Q: The target is a YraN family protein from Slackia, possibly a single domain of it: MCNNSLFEKAVKASARFLERRGYEVAEQNWSPEGSDESVPLIAYDDDTLVFIDVKVRNGAEGFAPEAETDREAMEVLAAKYLAETDVDPDFRVRFDIISMMVIAESRALLRHHINAFSEAA

The starting nanobody, numbered sequentially along its chain, is: EVQLVESGGGLVQPGGSLRLSCAASDYTASMNVWGWYRQAPGKGREFVAAISRSDRKSYADSVKGRFTISRDNSKNTVYLQMNSLRAEDTAVYYCAAFDLGSSFKAYWGQGTQVTVSS

A: Every structure here, and every gain, loss or lack of change, is a computational estimate rather than a measurement.

Q: What do F98L and L100F do in the binder's CDR3?

A: They are predicted to stabilize the complex, and become part of the parent. Leu98 keeps the contact with target Ala79 and adds Leu82, while Phe100 extends from target Glu75 and Phe95 to Ala78 and Val93. The pose shifts, letting framework Tyr37 and Arg45 hydrogen-bond to the target's backbone. Better hydrophobic coverage may explain the gain, though neither mutation can be credited alone.

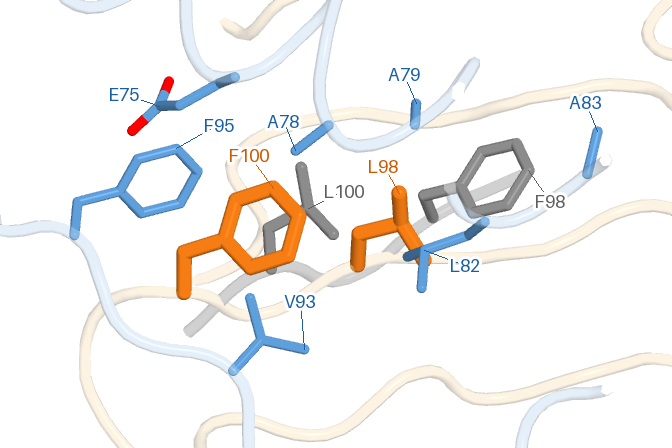
F98L and L100F near target Glu75, Ala78, Ala79, Leu82, Val93 and Phe95, with old side chains gray, new ones orange and target residues blue. Here and below, any dashes link polar atoms that lie close in one sampled model; only those that persist from model to model count as bonds in the text.

Q: How about S54A in CDR2 with K105T in CDR3?

A: This variant ranks far worse. In the parent, Ser54 hydrogen-bonds to target Glu72 through both backbone and side chain, while Lys105 only grazes target Pro89, Asp90 and Phe91. The variant has no reliable pose, so the cause is unclear.

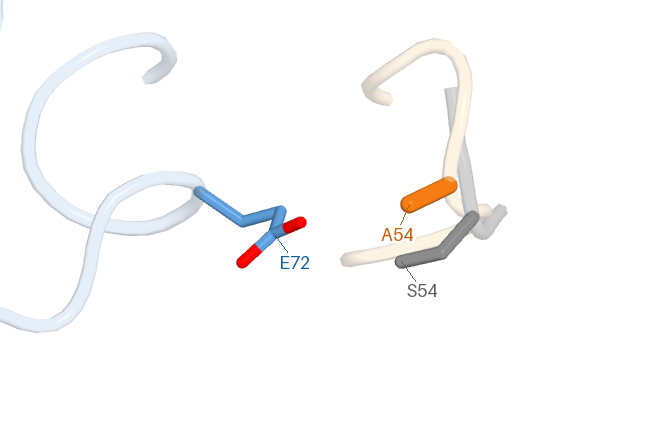
S54A beside target Glu72.

Q: And N32E in CDR1 with S54D?

A: Predicted binding is much weaker, again without a trustworthy pose. Binder Asn32 and Ser54 hydrogen-bond to target Glu75 and Glu72 respectively, so placing acids there plausibly trades those bonds for repulsion.

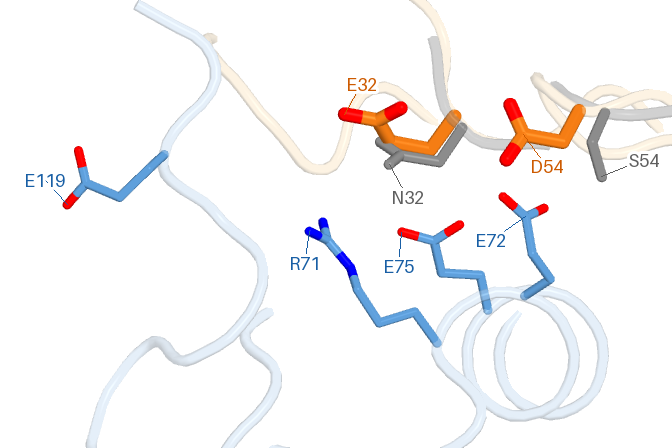
N32E and S54D with target Arg71, Glu72, Glu75 and Glu119.

Q: What happens with N32S and F100V?

A: The ranking hardly moves, and the parent stays. Ser32 touches target Glu75 without the asparagine's hydrogen bond, and Val100 retains only target Phe95. Binder Leu98 trades target Ala79 for Val93, which may partly compensate.

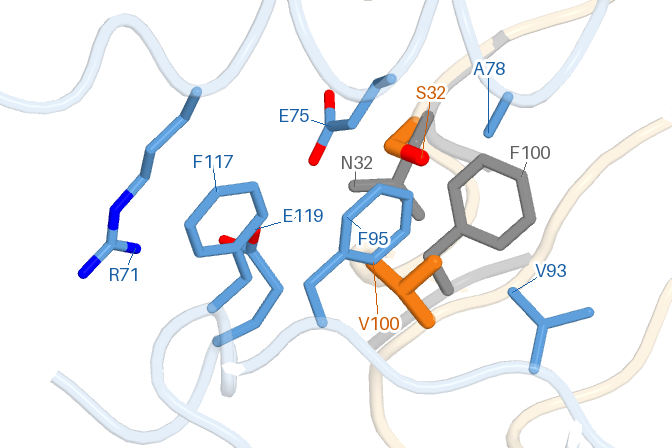
N32S and F100V near target Glu75, Ala78, Val93 and Phe95.

Q: What about S103G in CDR3?

A: It is a predicted loss. Ser103 only brushes target Arg92, and glycine makes no lasting contact. Elsewhere, binder Arg45 loses its hydrogen bonds to the backbone of target Leu82 and Thr85, and binder Arg53 its salt bridge with target Glu119. A more flexible loop may unsettle the wider interface.

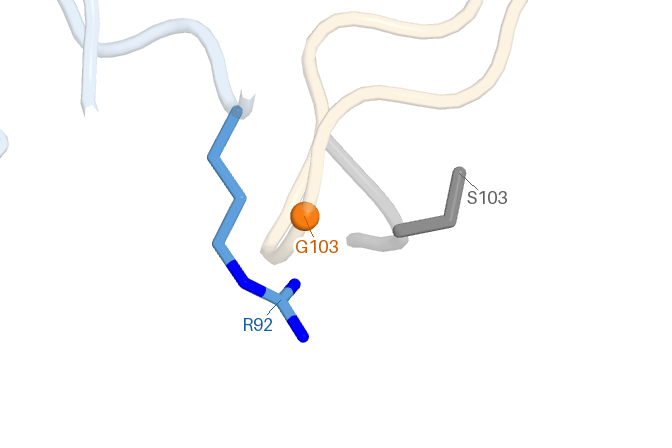
S103G next to target Arg92.

Q: How does S54N fare?

A: Predicted binding is essentially unchanged, so Ser54 stays. Asparagine still hydrogen-bonds to target Glu72 and rests against it, apparently making up for the lost backbone bond.

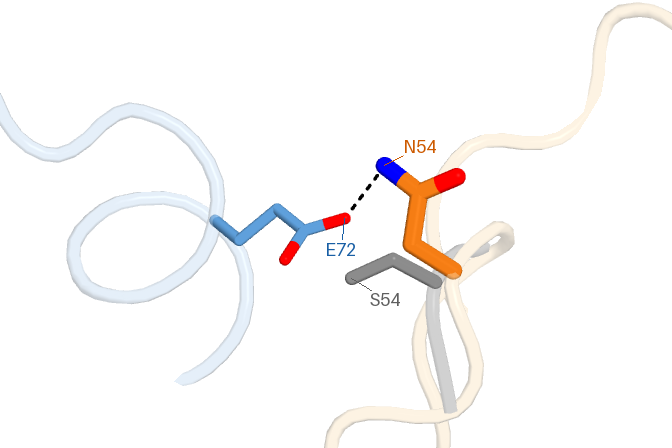
S54N alongside target Glu72.

Q: And R56S, also in CDR2?

A: It ranks about level with the parent, which keeps Arg56. The arginine forms salt bridges with target Glu37 and Asp70 and touches Ala73, whereas serine just skims Glu72. Those bridges seem to add little, perhaps because water competes for the charges.

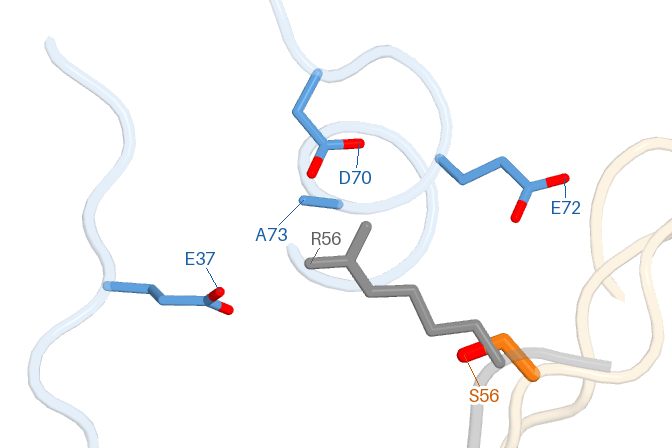
R56S with target Glu37, Asp70, Glu72 and Ala73.

Q: What comes of S52F in CDR2 with framework-adjacent S58V?

A: The modelled interaction gets weaker. Ser52 and Ser58 hydrogen-bond to target Glu72 and Lys80 respectively. Instead, Phe52 lies against target Glu75 and Val76, and Val58 against Val76. Binder Arg45 and Arg53 also lose their polar links. The added hydrophobic contact apparently cannot repay these losses.

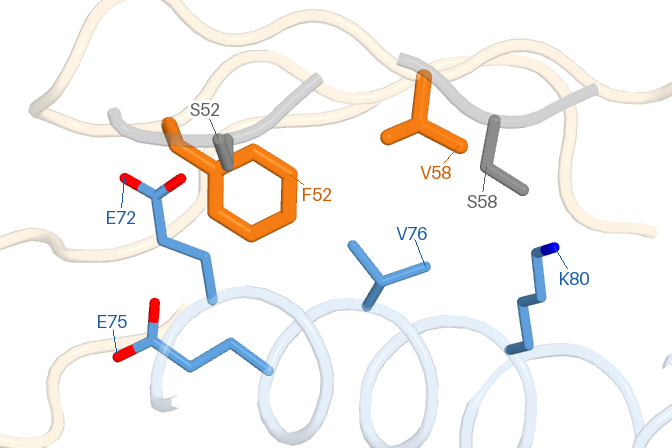
S52F and S58V near target Glu72, Glu75, Val76 and Lys80.

Q: What does S58M do alone?

A: It is predicted to destabilize the complex. Methionine touches target Val76, Leu77 and Lys80 but cannot keep serine's hydrogen bond to the lysine. Binder Asp61 also ends up near the like-charged target Glu33. A small polar residue seems to suit this position better.

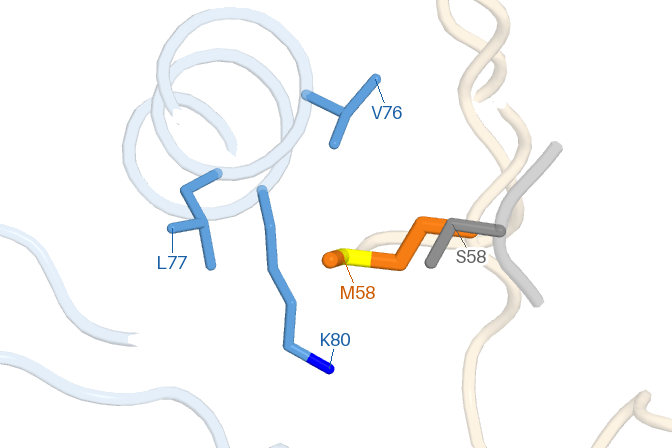
S58M with target Val76, Leu77 and Lys80.

Q: And S54G?

A: It brings a large predicted gain and joins the parent. Glycine gives up the side-chain hydrogen bond to target Glu72 but keeps the backbone one. Binder Arg56 now rests on Glu72, Val33 on target Ala79 and Tyr37 on target Leu82, although Leu98 leaves Ala79. Glycine may let CDR2 take a shape that seats the binder more snugly, which the other residues tried here might resist.

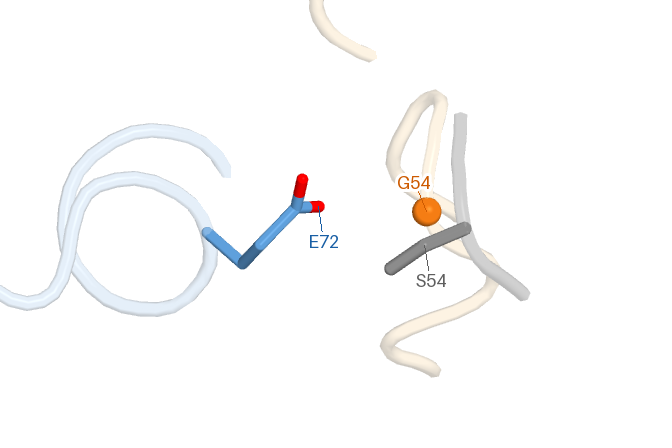
S54G at target Glu72.

Q: What about D99T with F100Y in CDR3?

A: The variant ranks worse. Asp99 scarcely meets target Val93, and threonine has no steady partner. Tyr100 hydrogen-bonds to target Glu75 and keeps Phe95 and Phe117, but loses the phenylalanine's contacts with Phe51, Ala78, Val93 and Arg94. Binder Asn32 also lets go of Glu75. The hydroxyl may pull the ring from its largely hydrophobic site, though D99T could contribute.

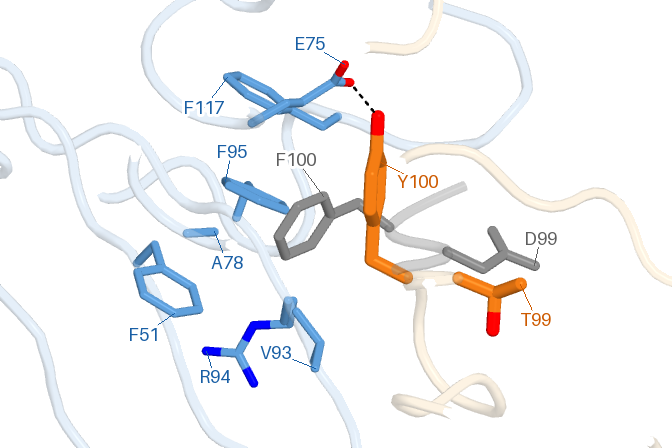
D99T and F100Y near target Phe51, Glu75, Ala78, Val93, Arg94, Phe95 and Phe117.

Q: How do L98F and G101S in the same loop turn out?

A: The modelled interaction gets much weaker. Leu98 nestles among target Ala78, Leu82 and Val93, whereas phenylalanine reaches only Ala79. Gly101's backbone hydrogen bond to target Glu119 disappears, and the pose shifts, costing binder Tyr37 and Arg45 contacts. The ring may be too bulky, but the two effects are not separated.

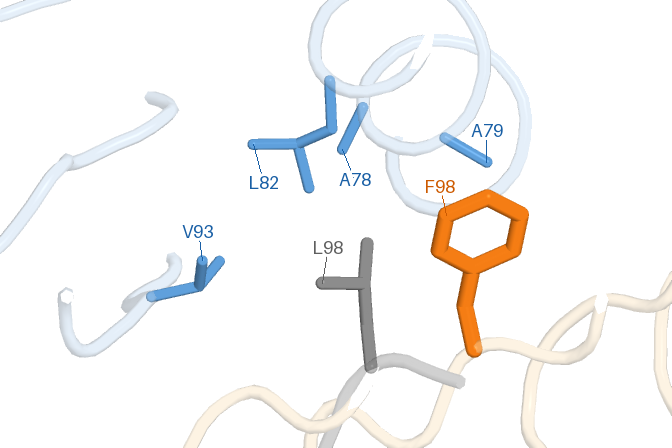
L98F with target Ala78, Ala79, Leu82 and Val93.

Q: What does S103G do now that the parent carries Gly54?

A: The predicted loss is large. Both residues make only a glancing contact with target Arg92, yet the pose shifts: binder Tyr37 leaves target Ala79 and Leu82, and binder Arg45 loses its bond to Leu82. This again suggests that serine supports the loop's shape.

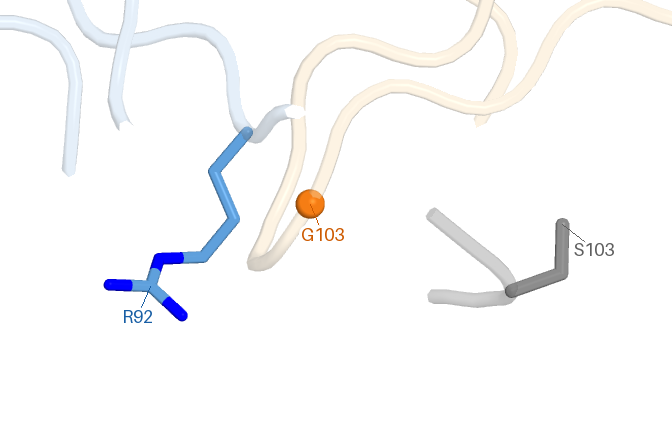
S103G near target Arg92, with the old binder laid onto the new pose.

Q: And S52T with F100M?

A: Predicted binding is stronger, and both carry forward. Thr52 keeps the hydrogen bond to target Glu72 and adds close contact with it. Met100 retains target Val93, Arg94 and Phe117 while giving up Phe51, Glu75, Ala78 and Phe95. That narrower footprint does not explain a gain, and either mutation could be responsible.

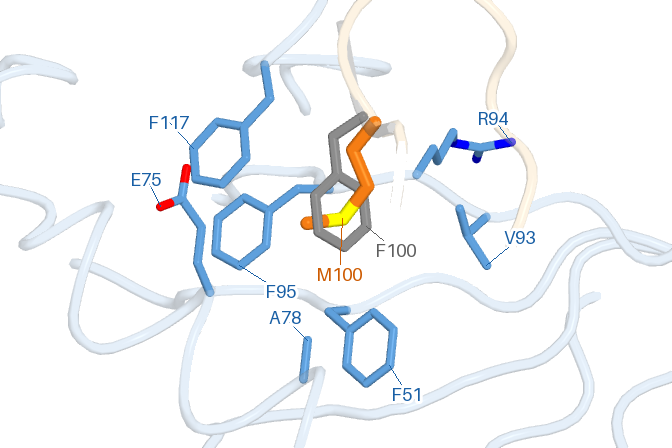
F100M among target Phe51, Glu75, Ala78, Val93, Arg94, Phe95 and Phe117.

Q: What about S30R in CDR1 with G101S?

A: There is no clear predicted change, so neither is kept. Arg30 turns a faint contact with target Glu119 into a salt bridge. Ser101 preserves the backbone bond to Glu119 and adds a hydrogen bond to target Phe117's backbone. Shedding water may offset these polar additions. Serine's fit here hints that L98F drove the earlier loss, although the parent differs.

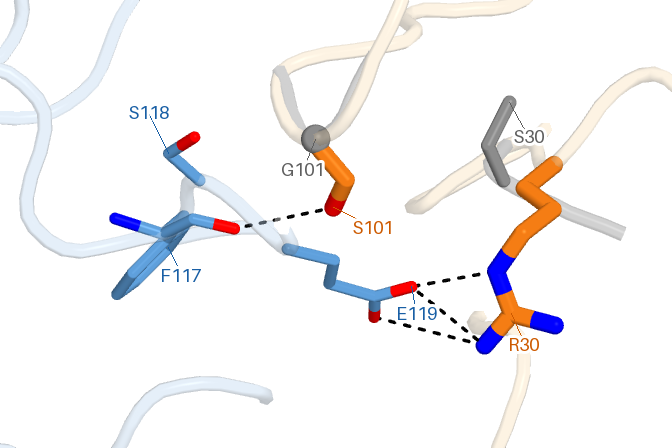
S30R and G101S beside target Phe117, Ser118 and Glu119.

Q: How does R56S fare with F104S in CDR3?

A: Together they are predicted to destabilize the complex. Ser56 replaces the salt bridges to target Glu37 and Asp70 with a hydrogen bond to Glu72. Ser104 keeps the backbone bond to target Val93 but loses the ring's contacts with Arg92, Asn115 and Ser118. Since R56S alone is neutral in an earlier parent, losing the ring is the likelier cause.

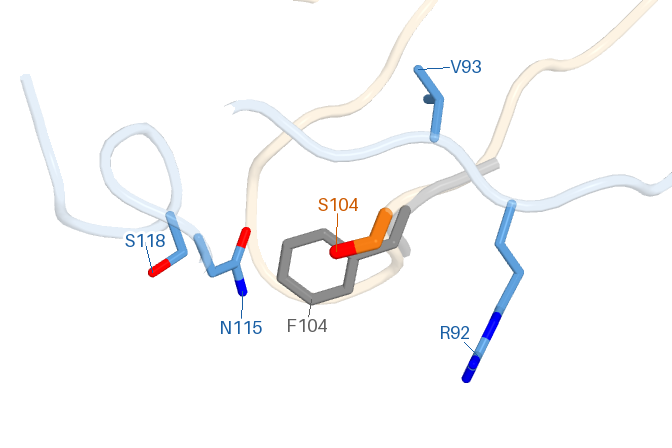
F104S with target Arg92, Val93, Asn115 and Ser118.

Q: Which design comes out best overall?

A: The one carrying S52T, S54G, F98L and L100M, which ranks far better than the start and has a confidently predicted interface: EVQLVESGGGLVQPGGSLRLSCAASDYTASMNVWGWYRQAPGKGREFVAAITRGDRKSYADSVKGRFTISRDNSKNTVYLQMNSLRAEDTAVYYCAALDMGSSFKAYWGQGTQVTVSS

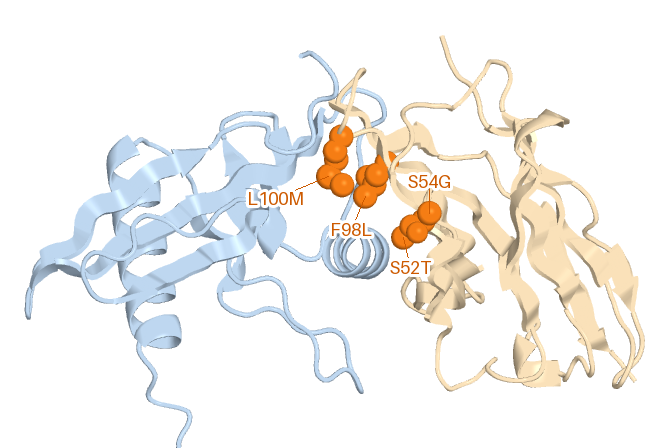
The final complex, with the target pale blue, the binder pale orange and side chains that differ from the start as orange spheres.

Q: What does this target want from a binder?

A: The predictions favor hydrophobic CDR3 side chains where the target's helix meets its strands: leucine at binder position 98 against target Ala78, Leu82 and Val93, methionine or phenylalanine at 100, and phenylalanine at 104. The backbones of binder Gly101 and Phe104 pair with target Glu119 and Val93, while framework Tyr37 and Arg45 hold the target's backbone at Ala79, Leu82 and Thr85.

Along the helix's charged face, they favor small or neutral polar binder residues: glycine at 54 and threonine or serine at 52 for target Glu72, asparagine or serine at 32 for Glu75, and serine at 58 for Lys80. Salt bridges from binder positions 30 and 56 appear optional.

They disfavor glycine at binder position 103 and hydrophobic replacements at 58. Judging only from paired mutations, it also seems best to avoid acids at 32 and 54, phenylalanine at 52 or 98, tyrosine at 100 and serine at 104.